Client: How does an antibody hold a largely helical surface where charged arginines sit among leucines, alanines and small polar residues? The target is a RelE family toxin from a type II toxin-antitoxin system of an unclassified Thioalkalivibrio.

Its sequence is: MDARDGAFVMLPVGKPFSTLFFVYRLNYKKSALKCLARMPRGERQRVTGALSRLARDPDEPALDVRPLQGREGYRLRIGRWRVLFRRQDDDLIILVLDAGARGGIYK

The starting antibody Fv is: VH: EVQLVESGGGLVQPGGSLRLSCAASEFISNEDDMSWVRQAPGKGLEWVSVIDTLGIKDYADSVKGRFTISRDNSKNTLYLQMNSLRAEDTGVYYCAREPAFQTHYWGQGTLVTVSS VL: DIQMTQSPSSLSASVGDRVTITCQASQDVSDYLNWYQQKPGKAPKLLIFDADDRATGVPSRFSASGSGTDFTFTISSLQPEDIATYYCHQYYYDPDTFGQGTRLEIK

The two are predicted to dock like this:
Amino acid sequence: MDARDGAFVMLPVGKPFSTLFFVYRLNYKKSALKCLARMPRGERQRVTGALSRLARDPDEPALDVRPLQGREGYRLRIGRWRVLFRRQDDDLIILVLDAGARGGIYK
Amino acid sequence: EVQLVESGGGLVQPGGSLRLSCAASEFISNEDDMSWVRQAPGKGLEWVSVIDTLGIKDYADSVKGRFTISRDNSKNTLYLQMNSLRAEDTGVYYCAREPAFQTHYWGQGTLVTVSS
Amino acid sequence: DIQMTQSPSSLSASVGDRVTITCQASQDVSDYLNWYQQKPGKAPKLLIFDADDRATGVPSRFSASGSGTDFTFTISSLQPEDIATYYCHQYYYDPDTFGQGTRLEIK
């Protein structure tokens, strides 16, 4: 365990609702940003809103997240859109790798 | 609890400029869309501009080229730079924070009057 | 631009009445439609988001339905505090547009 004099506090697993949490940082690949920028604004708002919820709690049960088949990472579903991401839990980073519509019309 | 406070309104002549500010009482993440909505006296709501979580900006056709939206996350402040003002720009200007899938937060509005 | 047409423009009803307001979009906006209440001298308040979802704290007498181009907002039993102007708002297409408003009064 990296002990820093008062610089960092790690909350235990199973924390109560009243405890303070660290939020994950979202990092985007350029291809994901380009796909997001091409969406109609309302659809982009819903996708980025879901990504914000993911960053606050990657294990939130209301989010439609599944592991990818045959590769590292996860898929978040928002309506017709899919967002591919990886979690770097030690660094509190979510890497947004790609986004696209169901059926892959934009991939 | 989030409170939004607009400022910078006032009386200005046609062709003049104003800069509106919207300060938040709590952290404004760049993860929420932020908008300006206006209302002329006795009239309905008119969307003016949005800046989204990615920094993409959009404007109503009636203000394109004259108004610029921006935000400073370090100051928790949203701005609207209004140039080449016209009489039809008169109204109350609200800022709004629009998280997806939940309630929205609105300021109390600041009055802009464009008159000779 | 998408035109949003509300009907009626104004109406009077008695306490306890069922009130219905409609909103028609000039193009298909899917469920990217919100309903706002604005009381005199106040900022708008979101009541319904995404066609039929009630915002937190909104009483159950407020409901809405619809998708595509035809949307309906209902107050099941009108209360004195419901005196306001009601607006629909589409956010699927750029730019966002509001309906012209429906002024609701108590008889």

Consultant: All structures and binding outcomes here are computed predictions, with no measurement behind them. Numbering runs sequentially along each chain. Binder residues are marked heavy or light, and the rest are the target's. Each candidate is made from and compared with the template, the best design so far.

Client: True or false: isoleucine in place of heavy Thr53, glutamine in place of light Asp31 and histidine in place of light Tyr91 would boost affinity.

Consultant: False; predicted affinity drops sharply. In the template, heavy Thr53 hydrogen-bonds to Thr48, while Arg46 makes a salt bridge with light Asp31 and a hydrogen bond with light Tyr91. The candidate has no reliable pose, so blaming lost polar contacts is an inference.

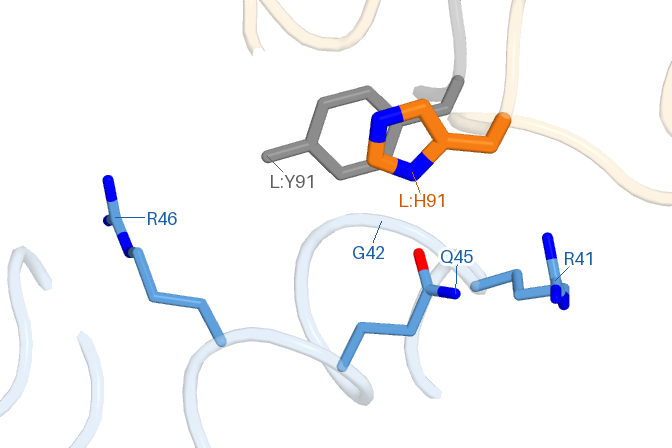
Histidine in place of light Tyr91 near target Arg41, Gly42, Gln45 and Arg46, with the old side chain gray, the new orange and target residues blue. Each close-up shows one of several predicted models, with close polar atoms joined by dashes; some don't hold up in repeat predictions, and the text doesn't count them.

Client: Do arginine in place of heavy Asp33, serine in place of heavy Leu54 and tryptophan in place of heavy Ile56 weaken or strengthen the association?

Consultant: They weaken it greatly in the prediction, leaving the pose uncertain. Heavy Asp33 pairs with Arg41, which an arginine would probably repel. The other edits may disturb heavy Leu54's packing against Leu36 and heavy Ile56's against Ala37.

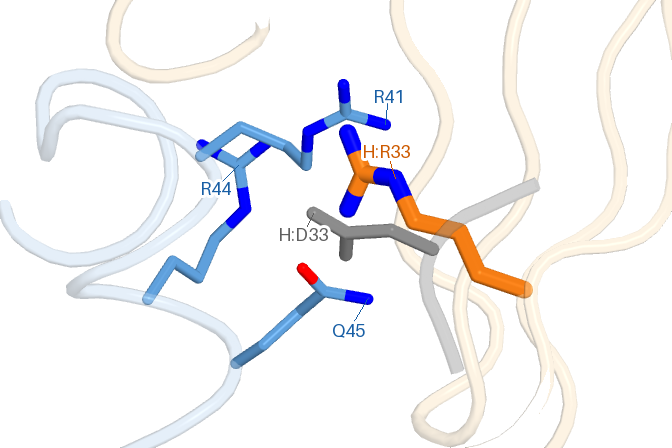
Arginine in place of heavy Asp33, with target Arg41, Arg44 and Gln45.

Client: Would lysine in place of light Asp50 and tryptophan in place of light Tyr91 hurt the binder's grip?

Consultant: Yes, predicted binding is far weaker, with no dependable pose. Lysine reverses a charge that pairs with Arg46, and tryptophan may crowd Gly42 and Gln45, where the tyrosine rests.

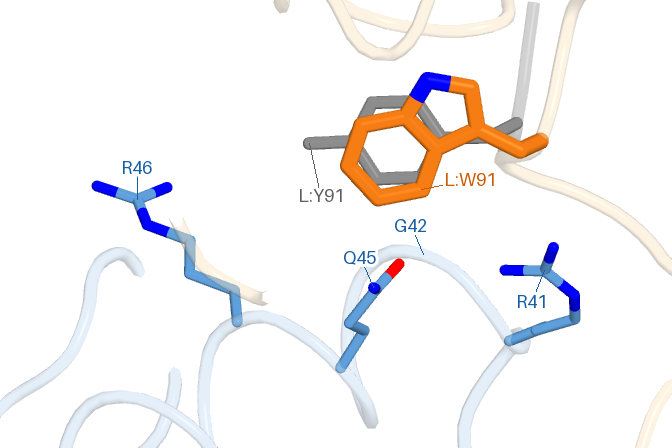
Tryptophan in place of light Tyr91, with target Arg41, Gly42, Gln45 and Arg46.

Client: True or false: tryptophan in place of both heavy Ile56 and light Tyr32 would raise affinity.

Consultant: False; computed affinity falls steeply. Heavy Ile56 lies against Ala37 and Arg44, and light Tyr32 against Gly42, Glu43 and Arg46. Either spot may lack room for a double ring, though no trustworthy pose shows which.

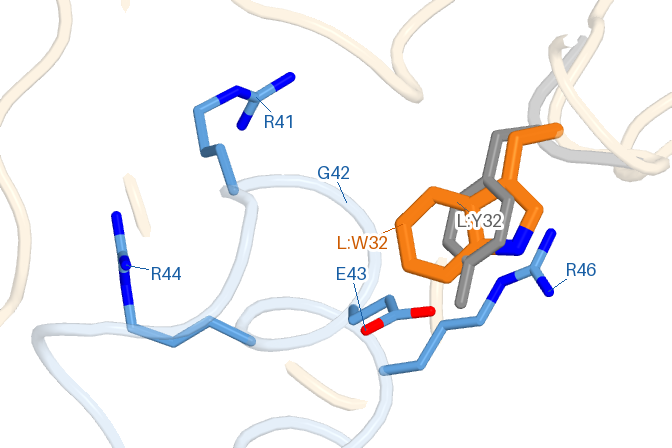
Tryptophan in place of light Tyr32, overlaid on the template's pose, with target Gly42, Glu43 and Arg46.

Client: Do phenylalanine in place of light Tyr32 and lysine in place of light Tyr91 weaken or strengthen the association?

Consultant: They strengthen it in the prediction, and this becomes the template. Light Phe32 keeps the tyrosine's packing, so the hydroxyl seems dispensable. Light Lys91 retains the backbone hydrogen bond to Gly42 and trades a hydrogen bond to Arg46 for one to Gln45. Gln45 also exchanges its bond with heavy Asp33 for one with heavy Glu98. That reorganization may outweigh lysine's closeness to the positive Arg41, but neither edit is isolated.

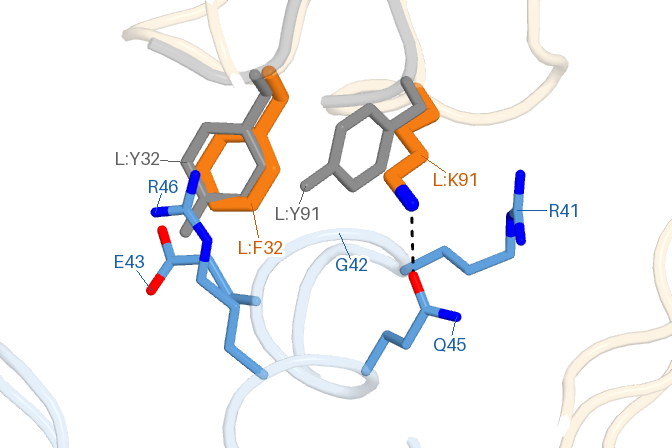
Lysine in place of light Tyr91 and phenylalanine in place of light Tyr32, with target Arg41, Gly42, Glu43, Gln45 and Arg46.

Client: Would leucine in place of heavy Asp33 and isoleucine in place of heavy Asp52 hurt the grip?

Consultant: Yes, modelled binding weakens severely and no convincing pose emerges. These aspartates form salt bridges with Arg41 and Arg44 respectively, and hydrocarbon side chains presumably leave those charges poorly compensated.

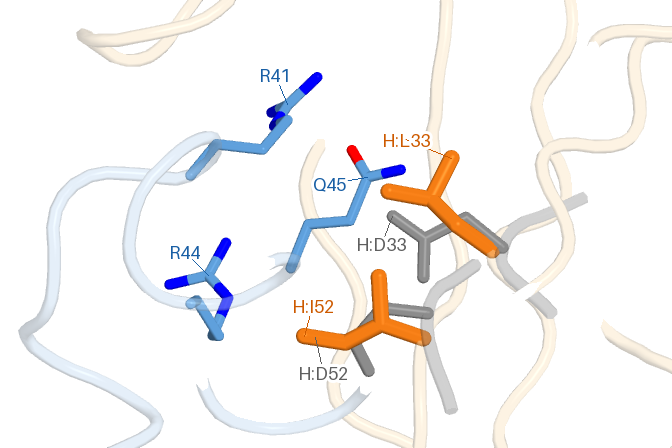
Leucine in place of heavy Asp33 and isoleucine in place of heavy Asp52, with target Arg41, Arg44 and Gln45.

Client: True or false: tyrosine in place of heavy Ser29 and tryptophan in place of heavy Leu54 would boost affinity.

Consultant: False; predicted affinity goes down. Heavy Tyr29 reaches Gly14 and Pro16, where serine has no lasting contact. Heavy Trp54 keeps leucine's neighbors Tyr28, Leu33 and Leu36, adds Leu11 and Arg44, and hydrogen-bonds to Thr48. Heavy Glu31 leaves Ser52, but otherwise the contacts do not explain the decline.

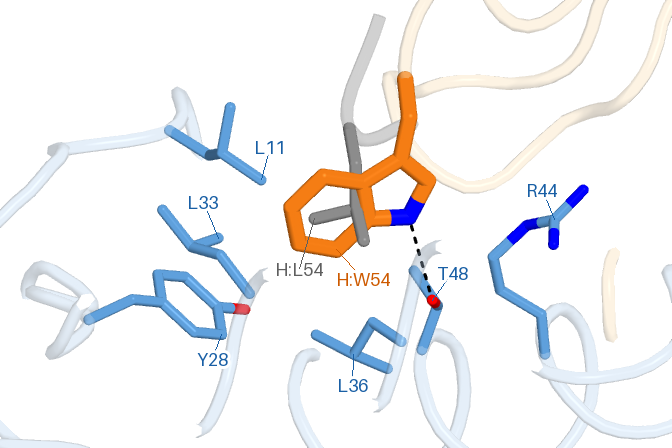
Tryptophan in place of heavy Leu54, with target Leu11, Tyr28, Leu33, Leu36, Arg44 and Thr48.

Client: Does glutamine in place of light Asp96 weaken or strengthen the association?

Consultant: It strengthens the predicted association and joins the template. The aspartate forms a salt bridge with Arg41, which glutamine only grazes. Arg41 also parts from heavy Asp33, Val50 and Glu98 and pairs with heavy Asp52, while light Tyr92 gains backbone hydrogen bonds to Arg41 and Gly42. Removing one acid may let the arginine resettle and the backbones meet.

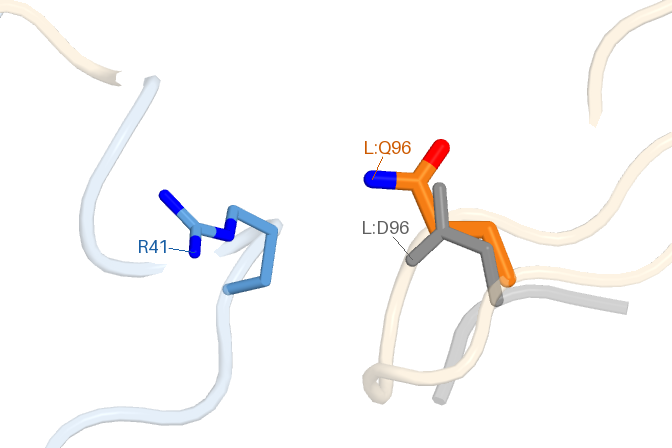
Glutamine in place of light Asp96, with target Arg41.

Client: Would serine in place of heavy Asp58, proline in place of heavy Ala100 and arginine in place of heavy Thr103 hurt the grip?

Consultant: Yes, binding is expected to weaken. Proline adds Gly49 to alanine's contact with Gln45. Heavy position 58 only brushes Arg41 either way, and heavy position 103 has no steady partner. The contacts offer little explanation, though a more positive binder may suit these arginines less.

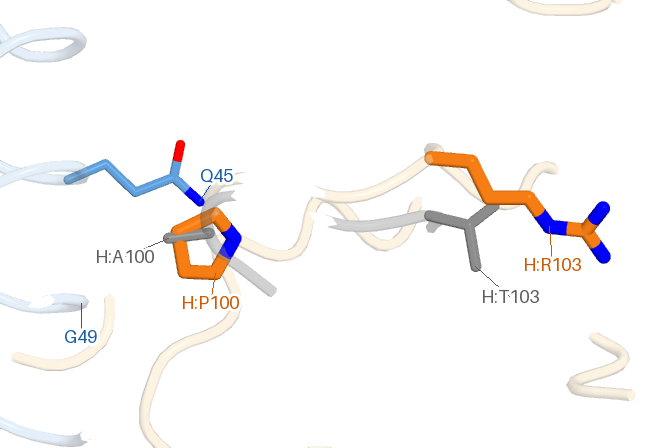
Proline in place of heavy Ala100 and arginine in place of heavy Thr103, with target Gln45 and Gly49.

Client: True or false: phenylalanine in place of heavy Glu31 and leucine in place of light Tyr92 would raise affinity.

Consultant: True, predicted affinity goes up, and both edits carry forward. Heavy Phe31 gives up glutamate's salt bridge to Arg56, keeps Ser52 and reaches Val23, Leu26 and Ala55, plausibly shielding a nonpolar patch from water. Light Leu92 loses tyrosine's contacts with Glu43 but keeps Pro40 and the backbone bonds. This candidate cannot separate their contributions.

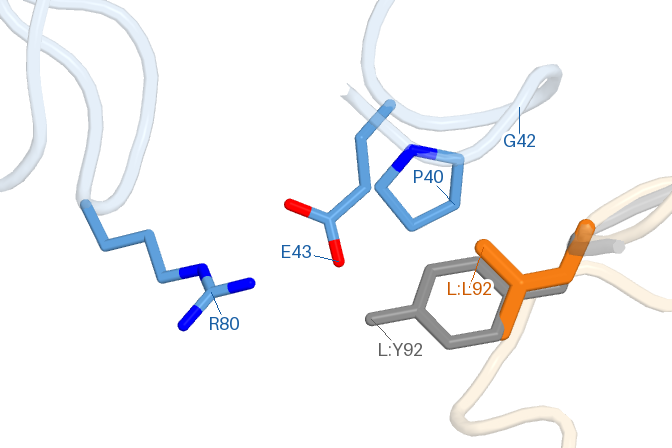
Leucine in place of light Tyr92, with target Pro40, Gly42, Glu43 and Arg80.

Client: Do tyrosine in place of heavy Asp33, proline in place of heavy Ala100 and tyrosine in place of light Leu92 weaken or strengthen the association?

Consultant: They weaken it, as modelled. Heavy Tyr33 keeps Gln45 and adds packing against Arg41 and a hydrogen bond to Thr48. Heavy Pro100 trades Arg53 for Ser52, and light Tyr92 regains Glu43. Nothing there clearly accounts for the loss.

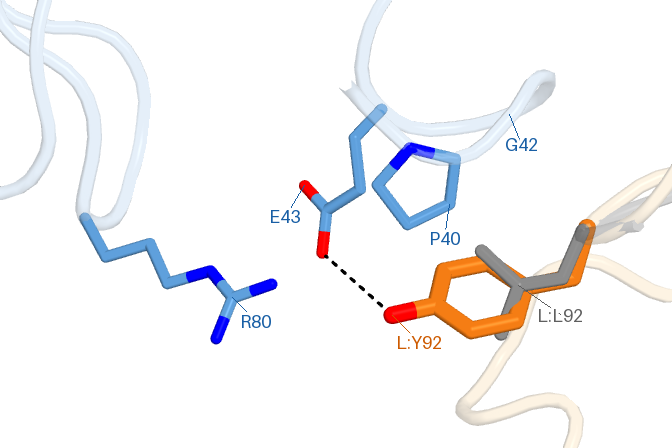
Tyrosine in place of light Leu92, with target Pro40, Gly42, Glu43 and Arg80.

Client: Would tyrosine in place of heavy Phe101, glutamine in place of light Asp31 and valine in place of light Asp50 hurt the grip?

Consultant: Yes, predicted binding is much weaker, and the pose is unresolved. Heavy Phe101 merely skims Arg56, whereas both aspartates form salt bridges with Arg46, so losing their charges is the likelier cause.

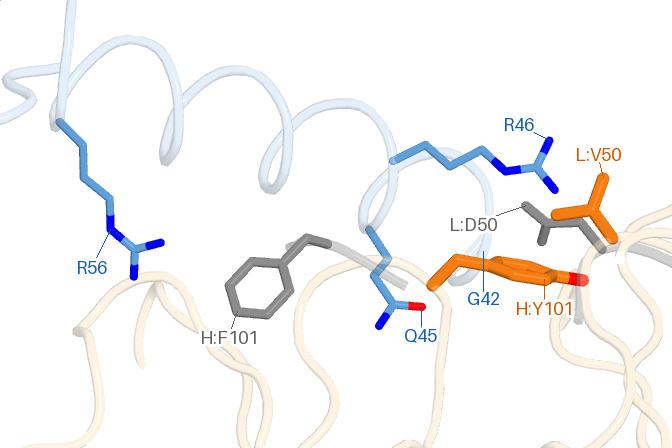
Tyrosine in place of heavy Phe101 and valine in place of light Asp50, overlaid on the template's pose, with target Gly42, Gln45, Arg46 and Arg56.

Client: True or false: tyrosine in place of heavy Phe27, glutamine in place of heavy Ile28 and glutamate in place of light Asp94 would boost affinity.

Consultant: False; computed affinity declines. Neither heavy position steadily touches the target, before or after. Light Glu94 still lies against Arg41 but lacks aspartate's salt bridge, perhaps because its extra carbon misplaces the charge. The heavy edits could also act through loop shape.

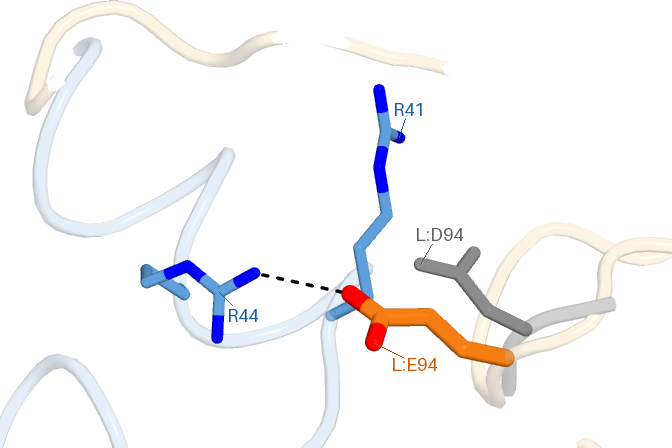
Glutamate in place of light Asp94, with target Arg41 and Arg44.

Client: Does tyrosine in place of heavy Asp33, alone, weaken or strengthen the association?

Consultant: Neither; predicted binding is about level, and the template stays. The ring keeps Gln45 and adds Arg41, but heavy Phe31 loses Val23 and Ala55, and heavy Ala100 loses Gly49. Gains and losses appear to cancel.

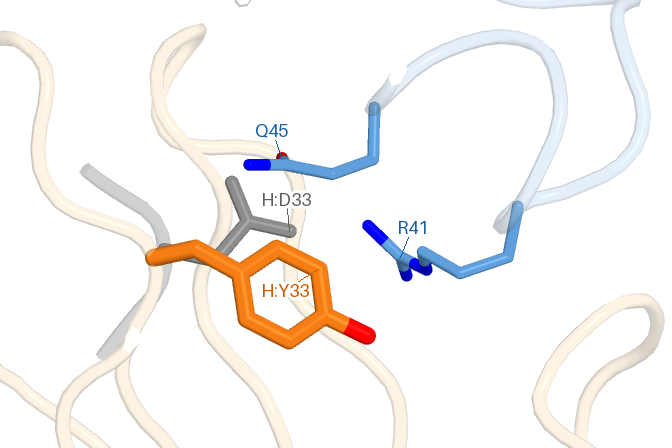
Tyrosine in place of heavy Asp33, with target Arg41 and Gln45.

Client: Would glutamate in place of heavy Leu54 and tryptophan in place of light Lys91 hurt the grip?

Consultant: Yes, expected binding falls a long way, without a credible pose. Glutamate puts charge where leucine meets Tyr28, Leu36 and Thr48, probably a poor match. Tryptophan removes the lysine that bonds to Gln45 and may be too bulky beside Gly42.

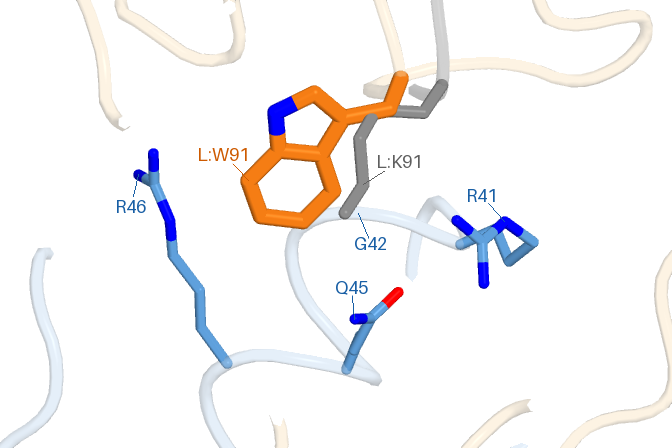
Tryptophan in place of light Lys91, with target Arg41, Gly42, Gln45 and Arg46.

Client: True or false: proline in place of heavy Ala100 and tyrosine in place of light Leu92 would raise affinity.

Consultant: False; predicted affinity goes down. Light Tyr92 recovers its hydrogen bond to Glu43, but the binder shifts. Heavy Pro100 keeps Gly49 without Arg53, and heavy Phe31 slips off Val23 and Ala55. The lost packing may cost more than the new contacts return.

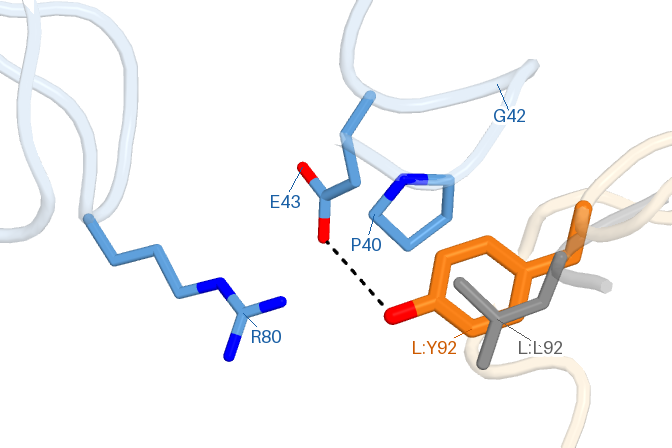
Tyrosine in place of light Leu92, with target Pro40, Gly42, Glu43 and Arg80.

Client: Do tyrosine in place of heavy Asp33 and proline in place of both heavy Thr53 and heavy Ala100 weaken or strengthen the association?

Consultant: They strengthen it in the prediction, giving a new template. Heavy Tyr33 adds a hydrogen bond to Thr48, which heavy Pro53, like the threonine, hardly touches. The binder repositions, with heavy Pro100 on Ser52 and heavy Phe101 taking over alanine's partners Gly49 and Arg53. Heavy Phe31 swaps Val23 and Ala55 for Leu51, and heavy Asp52 loses its bridge to Arg41. The prolines may stiffen the loops favorably, but credit belongs to the combination.

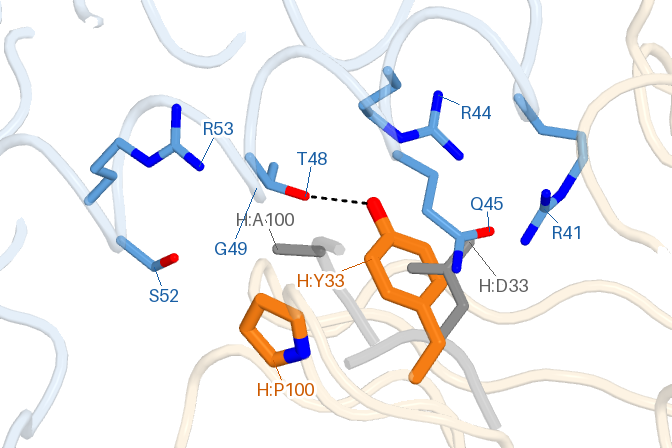
Tyrosine in place of heavy Asp33 and proline in place of heavy Ala100, with target Gln45, Thr48, Gly49, Ser52 and Arg53.

Client: Would glutamate in place of heavy Phe31 and tyrosine in place of light Leu92 hurt the grip?

Consultant: Yes, modelled binding weakens, and the pose moves. Heavy Glu31 bonds to Ser52 and pairs with Arg56, and light Tyr92 bonds to Glu43. These polar gains apparently fail to replace the phenylalanine's packing against Leu26 and Leu51, although either edit could be responsible.

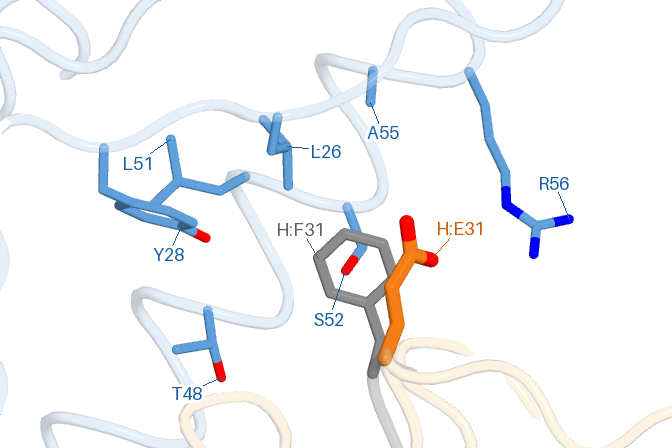
Glutamate in place of heavy Phe31, with target Leu26, Leu51, Ser52 and Arg56.

Client: Which design is best overall?

Consultant: The one carrying heavy Phe31, Tyr33, Pro53 and Pro100 with light Phe32, Lys91, Leu92 and Gln96. It is predicted to bind far better than the start, with a confidently modelled interface.

Its sequence is: VH: EVQLVESGGGLVQPGGSLRLSCAASEFISNFDYMSWVRQAPGKGLEWVSVIDPLGIKDYADSVKGRFTISRDNSKNTLYLQMNSLRAEDTGVYYCAREPPFQTHYWGQGTLVTVSS VL: DIQMTQSPSSLSASVGDRVTITCQASQDVSDFLNWYQQKPGKAPKLLIFDADDRATGVPSRFSASGSGTDFTFTISSLQPEDIATYYCHQKLYDPQTFGQGTRLEIK

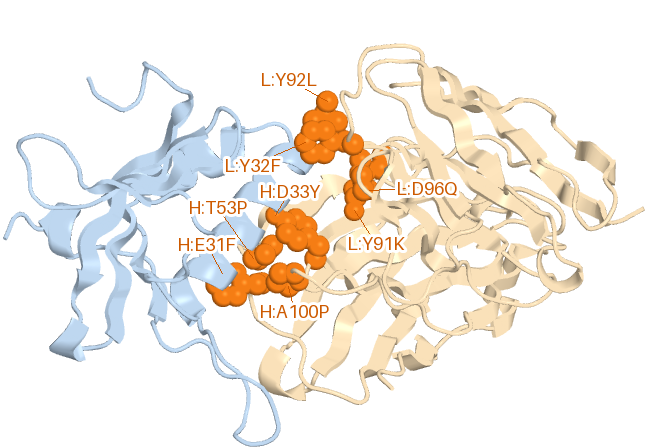
The whole final complex, with the target pale blue, the binder pale orange and side chains that differ from the start as orange spheres.

Client: What does this target want from a binder?

Consultant: The predictions favor well-placed aspartates: light Asp31 and Asp50 for target Arg46, heavy Asp52 for Arg44, and light Asp94 for Arg41. An acid is not always preferred, since neutral glutamine does better at light position 96.

Around those charges, they favor nonpolar packing: heavy Phe31 on Leu26 and Leu51, heavy Leu54 on Leu33 and Leu36, heavy Ile56 on Ala37, heavy Phe101 and light Phe32 over Gly49 and Gly42 respectively, and light Leu92 on Pro40. Light positions 91 and 92 also hold Gly42 backbone to backbone. Heavy Tyr33, Pro53 and Pro100 are favored as a set, since the tyrosine alone changes little and heavy Pro100 otherwise appears only in poorer candidates.

They disfavor removing the acids that face Arg44 and Arg46, making heavy position 54 polar, restoring light Tyr92, and putting tryptophan at heavy positions 54 and 56 or light positions 32 and 91. Those warnings come from combined edits, so each is less certain alone.